The target was an antibiotic biosynthesis monooxygenase from Pseudomonas, or possibly one domain of it. Its binding site lay where a helical stretch met a β-strand, offering a mix of hydrophobic side chains, charged groups and exposed backbone. The binder was a nanobody (VHH). All structures and binding changes described here were computed by a model assessing predicted interfaces, and none was measured.

Target sequence: MTLSPTFTSLASLRARNGRSEELGERLLALVEPARRIEGCISHEVLRAPDDPDLWLLQGCWANQAALEHYCDGTCGQCLADVLQGTLVLEARYFTDHA

Starting nanobody sequence: EVQLVESGGGLVQPGGSLRLSCAASGFIWSVLGFGWFRQAPGQEREFVALIIWGGGYTDYSDSAKGRFTISRDNAKNTVYLQMNSLKPEDTGVYFCAASSVWRPREPNEADHYWGQGTQVTVSS

Predicted complex (target, then binder):
């Protein structure tokens, strides 16, 4: 059986000093809404194992349209609001597809 | 990889309007956002506006606020800069840029992919 191509996304967000717990709470609140997007295979928030200030927001999407809906919809707007606030020192964004 | 092609520049009188377009191609979801920069002769390239993803966040330089609007048409993979109330000091080459890095204190760092630029001239 040949599986359809999937898309992955990874946002790496570094908290400002003293703001890591609040950043984590804000990111965690995005998980369940993102999982309800049609085509979301998975969406998780992880804290880097050896770096308490580094958070990973990763998703797996069934197609490009699902990833676009995430980025352009309410979930993406909420994440963009986090990025513009005072919690984040730097963010990097990566995607890939199979 | 992402390719960017700007268009829509031209000559306009003060007070006029222009709409710049940036056609993006390639795997555009590999970048966090798109921006517009401009460069007048003899000056450094300066930030004008940015948009993260398809419109979740926009930001503007002080000189652009209230006059320029950045937007994106996801169906066409095109980023726009609507420029109203143009002034002679808006003259310059306008560049579209795309980046996968966001730094809140330095939001105008769009340095991964650049278009070739489109000339905007505001003169009577």
């Amino acid at each position: 059986m040949t599986l359809s191509p999937t898309f992955t996304s990874l946002a790496s967000l570094r908290a400002r000093n003293g703001r890591s717990e609040e950043l984590g709470e804000r990111l965690l609140a995005l998980v369940e809404p993102a999982r309800r997007i049609e085509g979301c295979i998975s969406h998780e928030v992880l804290r880097a194992p050896d770096d308490p200030d580094l958070w990973l927001l990763q998703g797996c999407w069934a197609n490009q349209a699902a990833l676009e809906h995430y980025c352009d919809g309410t979930c993406g707007q909420c994440l963009a609001d986090v990025l513009q606030g005072t919690l984040v020192l730097e963010a990097r964004y990566f995607t890939d597809h199979a | 990889e992402v390719q960017l092609v700007e268009s829509g520049g031209g000559l306009v009188q003060p007070g006029g309007s222009l709409r710049l377009s940036c056609a993006a191609s390639g795997f555009i979801w590999s970048v966090l956002g798109f921006g517009w920069f401009r460069q007048a002769p003899g000056q450094e390239r300066e930030f004008v506006a940015l948009i993260i993803w398809g419109g979740g966040y926009t930001d503007y330089s002080d000189s652009a606020k209230g006059r320029f609007t950045i937007s994106r048409d996801n169906a066409k993979n095109t980023v726009y800069l609507q420029m109203n109330s143009l002034k002679p000091e808006d003259t310059g080459v306008y560049f579209c840029a795309a980046s996968s890095v966001w730094r809140p204190r330095e939001p105008n760092e769009a340095d991964h992919y650049w278009g070739q630029g489109t000339q905007v001239t505001v003169s009577s």

Residues were numbered sequentially along each chain, without an antibody numbering scheme. In the starting design, CDR1 placed Phe27 against target Phe7 and His97, Trp29 along the target helix from Gln64 to Cys71, and Leu32 against target Tyr93. In CDR2, Trp53 lay among target Cys71, Gly76, Leu79 and Tyr93, while Tyr57 met target Gln84. CDR3 ran beside the strand, with Ser100 and Trp102 forming main-chain hydrogen bonds to target Tyr93 and Ala91, respectively. Each trial was made from, and compared with, the best design so far, termed the baseline.

In the first trial, changing serine 100 to aspartate and arginine 105 to tyrosine was predicted to hinder binding. Binder Ser100 had paired with the backbone of target Tyr93, and binder Arg105 had rested against the similarly charged target Arg16. The variant could not be placed reliably on the target, so its contacts were unknown, and neither edit could be blamed alone. Both were discarded.

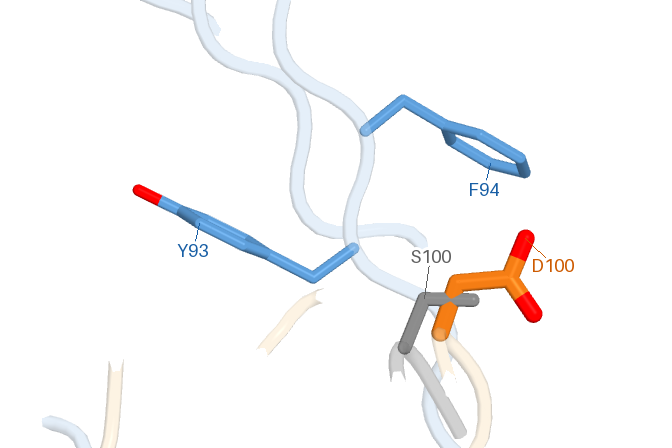
Serine 100 to aspartate beside target Tyr93 and Phe94, with the old side chain in gray, the new one in orange and target residues in blue. Here and below, any dashes link polar atoms that lie close in one sampled model; only those that persist from model to model count as bonds in the text.

The arginine 105 to aspartate form of the binder was predicted to grip the target more tightly. Where two positive charges had been close together, Asp105 now formed a salt bridge with target Arg16. Replacing repulsion with attraction was the likely source of the gain, and the edit entered the baseline.

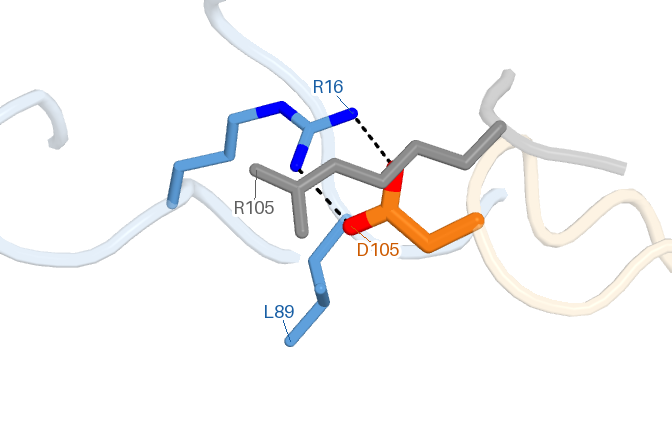
Arginine 105 to aspartate, with target Arg16 and Leu89.

Given glycine 54 to leucine, the variant was expected to fall short of the baseline in binding. This CDR2 glycine had only grazed target Cys71, Asp72 and Gln77, whereas leucine settled against Cys71. The added contact did not explain the loss, although the loop may have needed the small size or backbone freedom of glycine, which was retained.

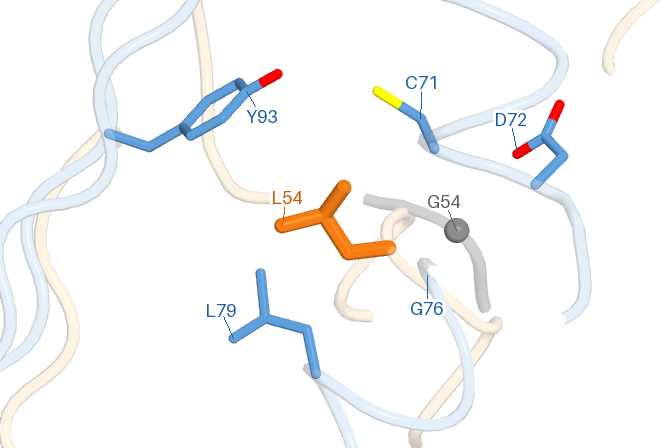
Glycine 54 to leucine, with target Cys71, Asp72, Gly76, Leu79 and Tyr93.

Changing leucine 32 to alanine hindered predicted binding severely. In the baseline, this CDR1 leucine lay against the ring of target Tyr93. No reliable arrangement emerged for the variant, but alanine's methyl group was plausibly too short to preserve that hydrophobic contact. The leucine stayed.

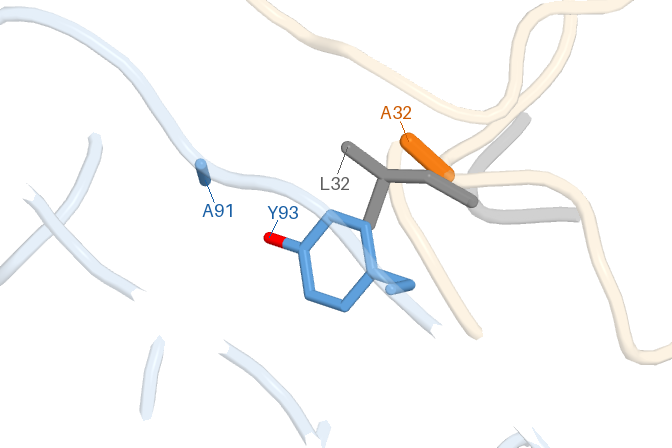
Leucine 32 to alanine, with target Ala91 and Tyr93.

The form combining arginine 103 to asparagine with aspartate 105 to tyrosine was modelled as holding the target far less tightly. In the baseline, binder Arg103 formed a salt bridge with target Glu90, despite the nearby positive charge of target Arg92, and binder Asp105 paired with target Arg16. Neutral replacements could sustain neither bridge, which probably contributed to the loss. The variant's placement was uncertain, however, and the two effects could not be separated. Neither edit was kept.

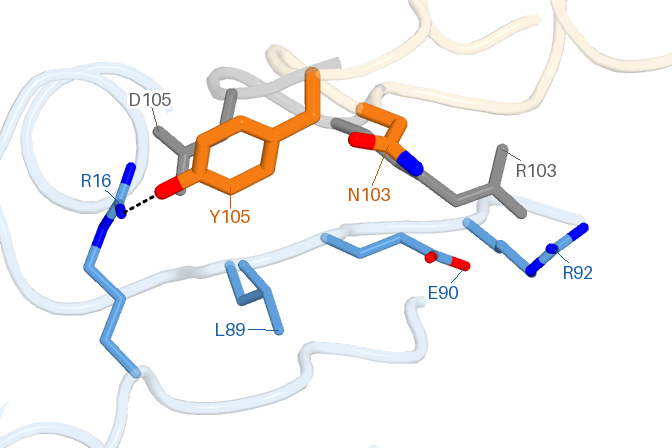
Arginine 103 to asparagine and aspartate 105 to tyrosine, with target Arg16, Leu89, Glu90 and Arg92.

With valine 101 changed to isoleucine, the variant was expected to surpass the baseline in binding. The CDR3 valine had touched target Glu90 and Arg92, and isoleucine lay against Arg92, so no new partner accounted for the gain. Isoleucine kept the β-branching that suits an extended backbone, and its extra carbon may have fitted better along the aliphatic part of the target arginine. The edit was carried forward.

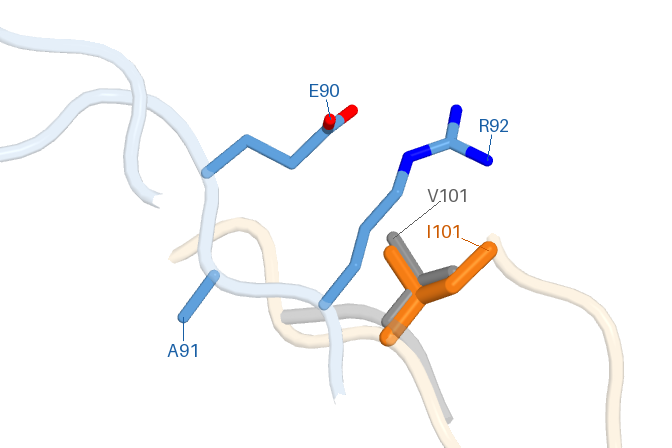
Valine 101 to isoleucine, with target Glu90, Ala91 and Arg92.

For this binder, changing tyrosine 57 to serine was predicted to hinder binding greatly. The CDR2 tyrosine had covered target Ala80, Leu83 and Gln84, whereas serine no longer reached Leu83. Elsewhere, binder Leu32 exchanged target Ala91 for Leu83, and binder Trp102 gained a hydrogen bond to the backbone of that target leucine. These adjustments apparently could not replace a broad ring lying on the helix, and the edit was dropped.

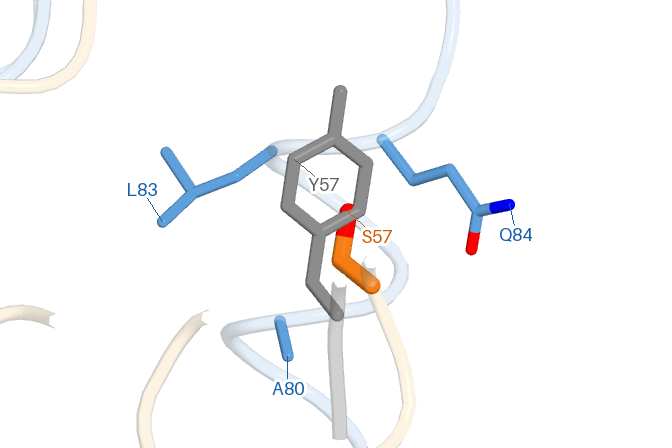
Tyrosine 57 to serine, with target Ala80, Leu83 and Gln84.

The aspartate 105 to glutamine form had a much weaker computed grip on the target. Glutamine still hydrogen-bonded to target Arg16, but the salt bridge was gone, and binder Leu32 lost contact with target Ala91. A neutral hydrogen bond thus seemed a poor substitute for a charged pair, and the baseline stood.

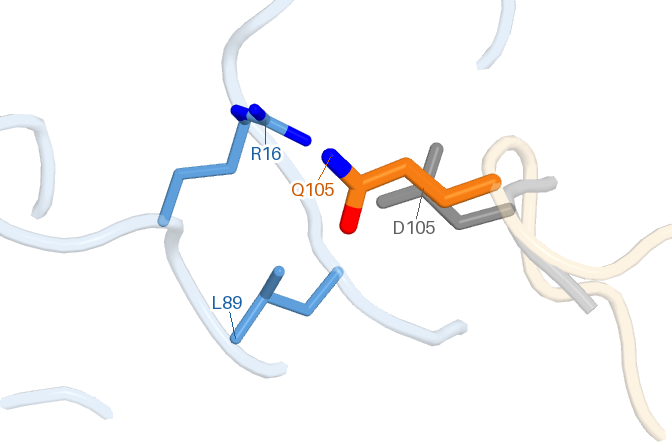
Aspartate 105 to glutamine, with target Arg16 and Leu89.

Given aspartate 105 to serine, expected binding fell far short of the baseline. The short, neutral serine made no lasting contact with the target, and binder Tyr57 drew away from target Leu83. Together with the arginine and glutamine comparisons, this suggested that negative charge opposite target Arg16 mattered more than polarity alone. Aspartate was retained.

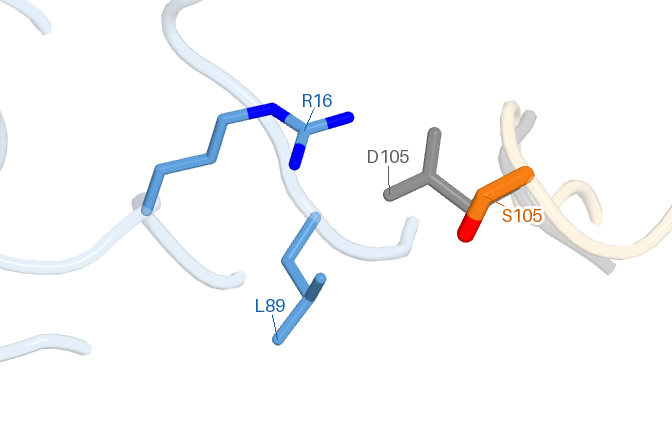
Aspartate 105 to serine, with target Arg16 and Leu89.

Changing tryptophan 29 to tyrosine together with tryptophan 102 to tyrosine was predicted to help binding. Binder Trp29 had contacted target Gln64, Glu68, Cys71 and Asp72, with hydrogen bonds to Glu68 and, through backbone, to target Thr95. Tyrosine stayed against Glu68, Cys71 and Asp72 and hydrogen-bonded to Asp72 instead. Binder Tyr102 preserved both the contact with target Leu83 and the main-chain bond to target Ala91. Meanwhile, binder Ser100 gained a hydrogen bond to the backbone of target Tyr93, and binder Trp53 withdrew from target Cys71, Leu79 and Tyr93. The smaller rings may have allowed a better fit, with a hydroxyl suited to the acidic helix, but neither edit could be credited alone. Both joined the baseline.

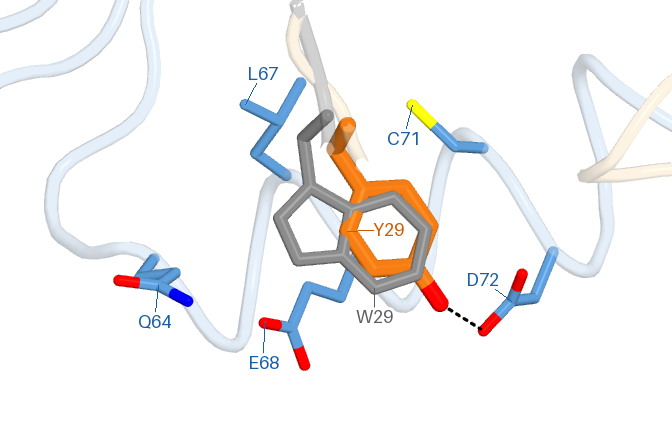
Tryptophan 29 to tyrosine, with target Gln64, Leu67, Glu68, Cys71 and Asp72.

The form carrying tyrosine 29 to leucine and tyrosine 57 to serine was predicted to hold the target much less tightly. Binder Leu29 lay against target Gln64, Leu67 and Glu68 and lacked the hydrogen bond to Asp72. Binder Ser57 touched target Ala80 and hydrogen-bonded to Gln77 and Asp81, but left Leu83 and Gln84. Neighbouring contacts also shifted, and binder Ser100 lost its added bond to target Tyr93. Removing both rings from the helical surface probably cost more than the new polar contacts returned, and the pair was discarded.

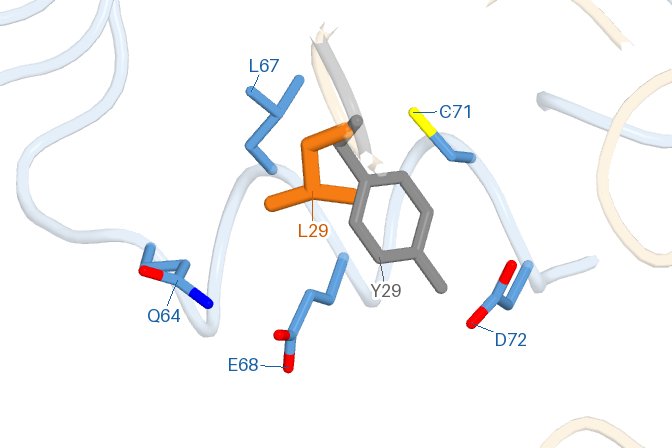
Tyrosine 29 to leucine, with target Gln64, Leu67, Glu68, Cys71 and Asp72.

With tyrosine 57 to serine alone on the updated baseline, the variant was expected to fall short in binding. Serine touched target Ala80 and Gln84 and hydrogen-bonded to Asp81 and Gln84, but again missed Leu83. Among other shifts, binder Ile52 moved from target Leu79 to Ala80, and binder Leu32 from target Ala91 to Leu83. The loss was milder than on the earlier baseline, perhaps owing to the hydrogen bonds, yet the ring's reach still appeared more valuable. Tyrosine stayed.

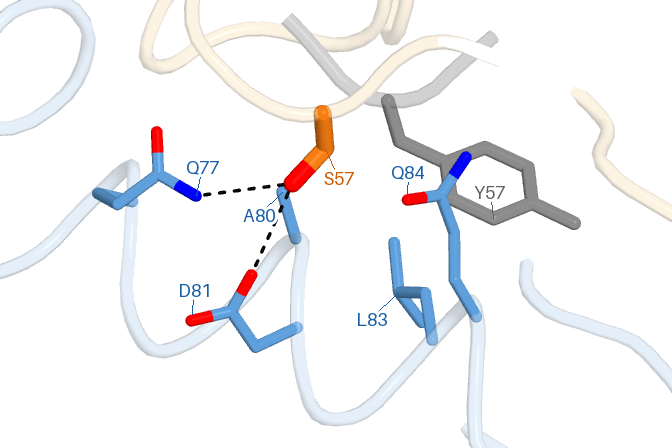
Tyrosine 57 to serine, with target Gln77, Ala80, Asp81, Leu83 and Gln84.

Changing glycine 33 to leucine and glycine 56 to serine hindered modelled binding. Position 33 in CDR1 made no persistent target contact before or after, while position 56 in CDR2, previously clear of the target, now brushed its Gln77 and Asp81. Binder Trp53 regained target Cys71, Leu79 and Tyr93, but binder Ile52 and Tyr57 lost target Leu79 and Leu83, respectively. The effect may therefore have been indirect, arising from altered loop shape. Both glycines were kept.

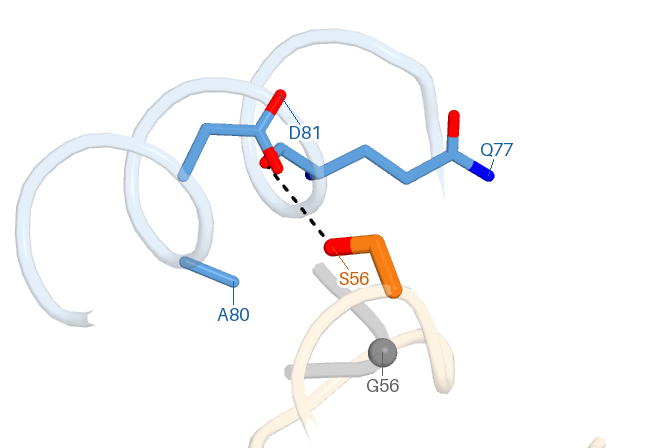
Glycine 56 to serine near target Gln77, Ala80 and Asp81, with the old binder laid onto the new pose.

The phenylalanine 27 to leucine form was predicted to grip the target about as tightly as the baseline. The CDR1 ring had rested against target Phe7, Gln64 and Leu67, whereas leucine found no stable partner. Those contacts apparently contributed little, showing that a residue could touch the target without carrying the interface. The edit was not adopted.

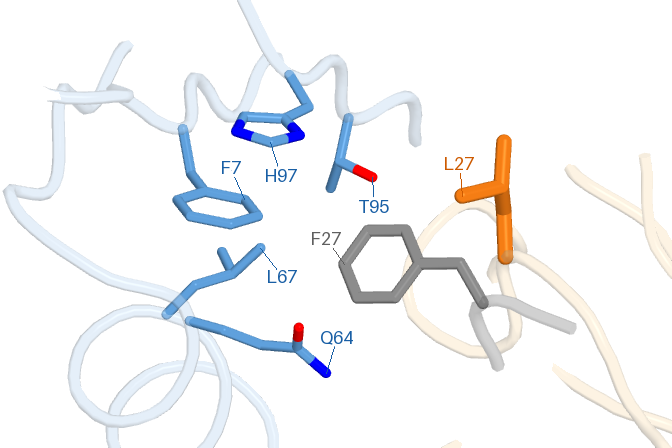
Phenylalanine 27 to leucine, with target Phe7, Gln64, Leu67, Thr95 and His97.

Given isoleucine 52 to leucine and glycine 56 to serine, the variant was expected to bind far less well than the baseline. Binder residue 52 shifted from target Leu79 to Leu83, and Ser56 met target Gln77 where glycine had made no firm contact. Although binder Leu32 and Trp53 gained contacts, binder Tyr57 lost target Ala80 and Leu83, and binder Ser100 lost its added bond to target Tyr93. Displacement of the tyrosine was a plausible cause, but neither edit was tested alone. Both were dropped.

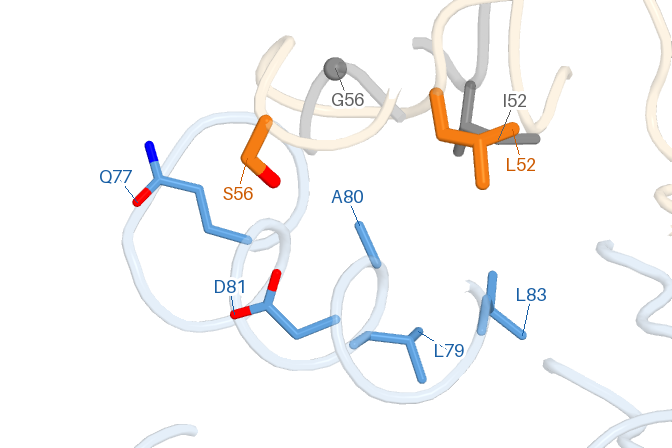
Isoleucine 52 to leucine and glycine 56 to serine, with target Gln77, Leu79, Ala80, Asp81 and Leu83.

Changing tyrosine 102 to arginine and arginine 103 to tyrosine was predicted to hinder binding severely. Binder Tyr102 had lain against target Leu83 while pairing with the backbone of Ala91, and binder Arg103 had formed the salt bridge to target Glu90. The variant yielded no trustworthy structure of the complex. Because neighbouring side chains in an extended segment point in opposite directions, the swap plausibly directed a charge at hydrophobic surface while depriving the target glutamate of its partner. It was not retained.

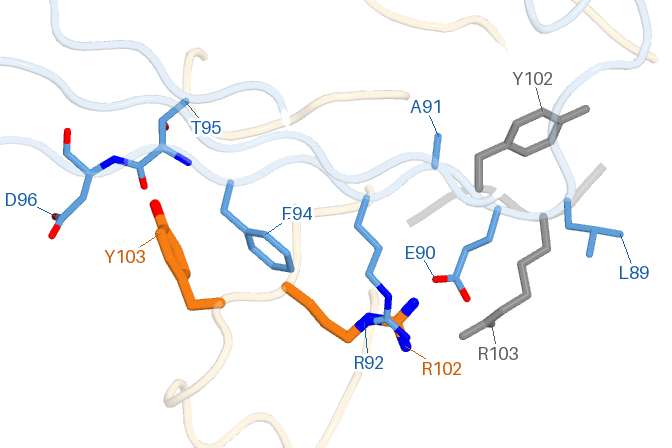
Tyrosine 102 to arginine and arginine 103 to tyrosine near target Leu89, Glu90, Ala91 and Arg92, with the variant laid onto the earlier design's pose.

The best design overall thus carried tryptophan 29 to tyrosine, valine 101 to isoleucine, tryptophan 102 to tyrosine and arginine 105 to aspartate. Its predicted binding was far better than that of the starting nanobody, and its interface was modelled with confidence.

Final nanobody sequence: EVQLVESGGGLVQPGGSLRLSCAASGFIYSVLGFGWFRQAPGQEREFVALIIWGGGYTDYSDSAKGRFTISRDNAKNTVYLQMNSLKPEDTGVYFCAASSIYRPDEPNEADHYWGQGTQVTVSS

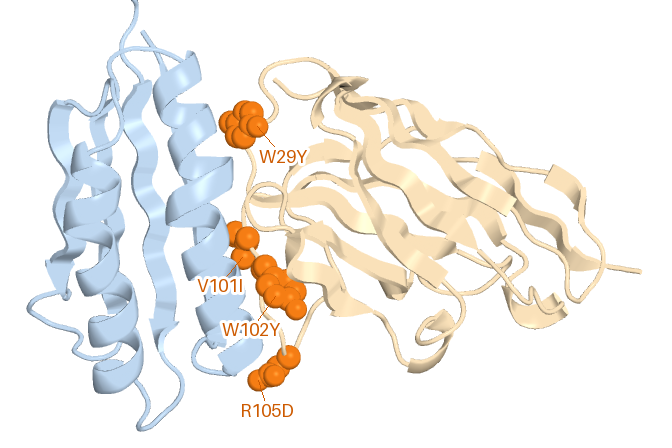
The whole final complex, with the target in pale blue, the binder in pale orange and the side chains that differ from the start as orange spheres.

Taken together, the predictions favored a CDR3 whose backbone at positions 100 and 102 paired with target Tyr93 and Ala91. The clearest side-chain preference was a negative charge at binder position 105, opposite target Arg16. Isoleucine was preferred to valine at 101 against target Arg92, leucine to alanine at 32 against target Tyr93, and tyrosine to serine at 57 across target Ala80, Leu83 and Gln84. Support for tyrosine at 29 near target Asp72, an aromatic ring at 102 on target Leu83, and arginine at 103 beside target Glu90 came only from combined edits, while the ring at 27 appeared dispensable. The predictions disfavored a positive or neutral residue at binder position 105, shortened side chains at 32 or 57, exchanging the residues at 102 and 103, and replacing the glycine at 54 or, less certainly, those at 33 and 56.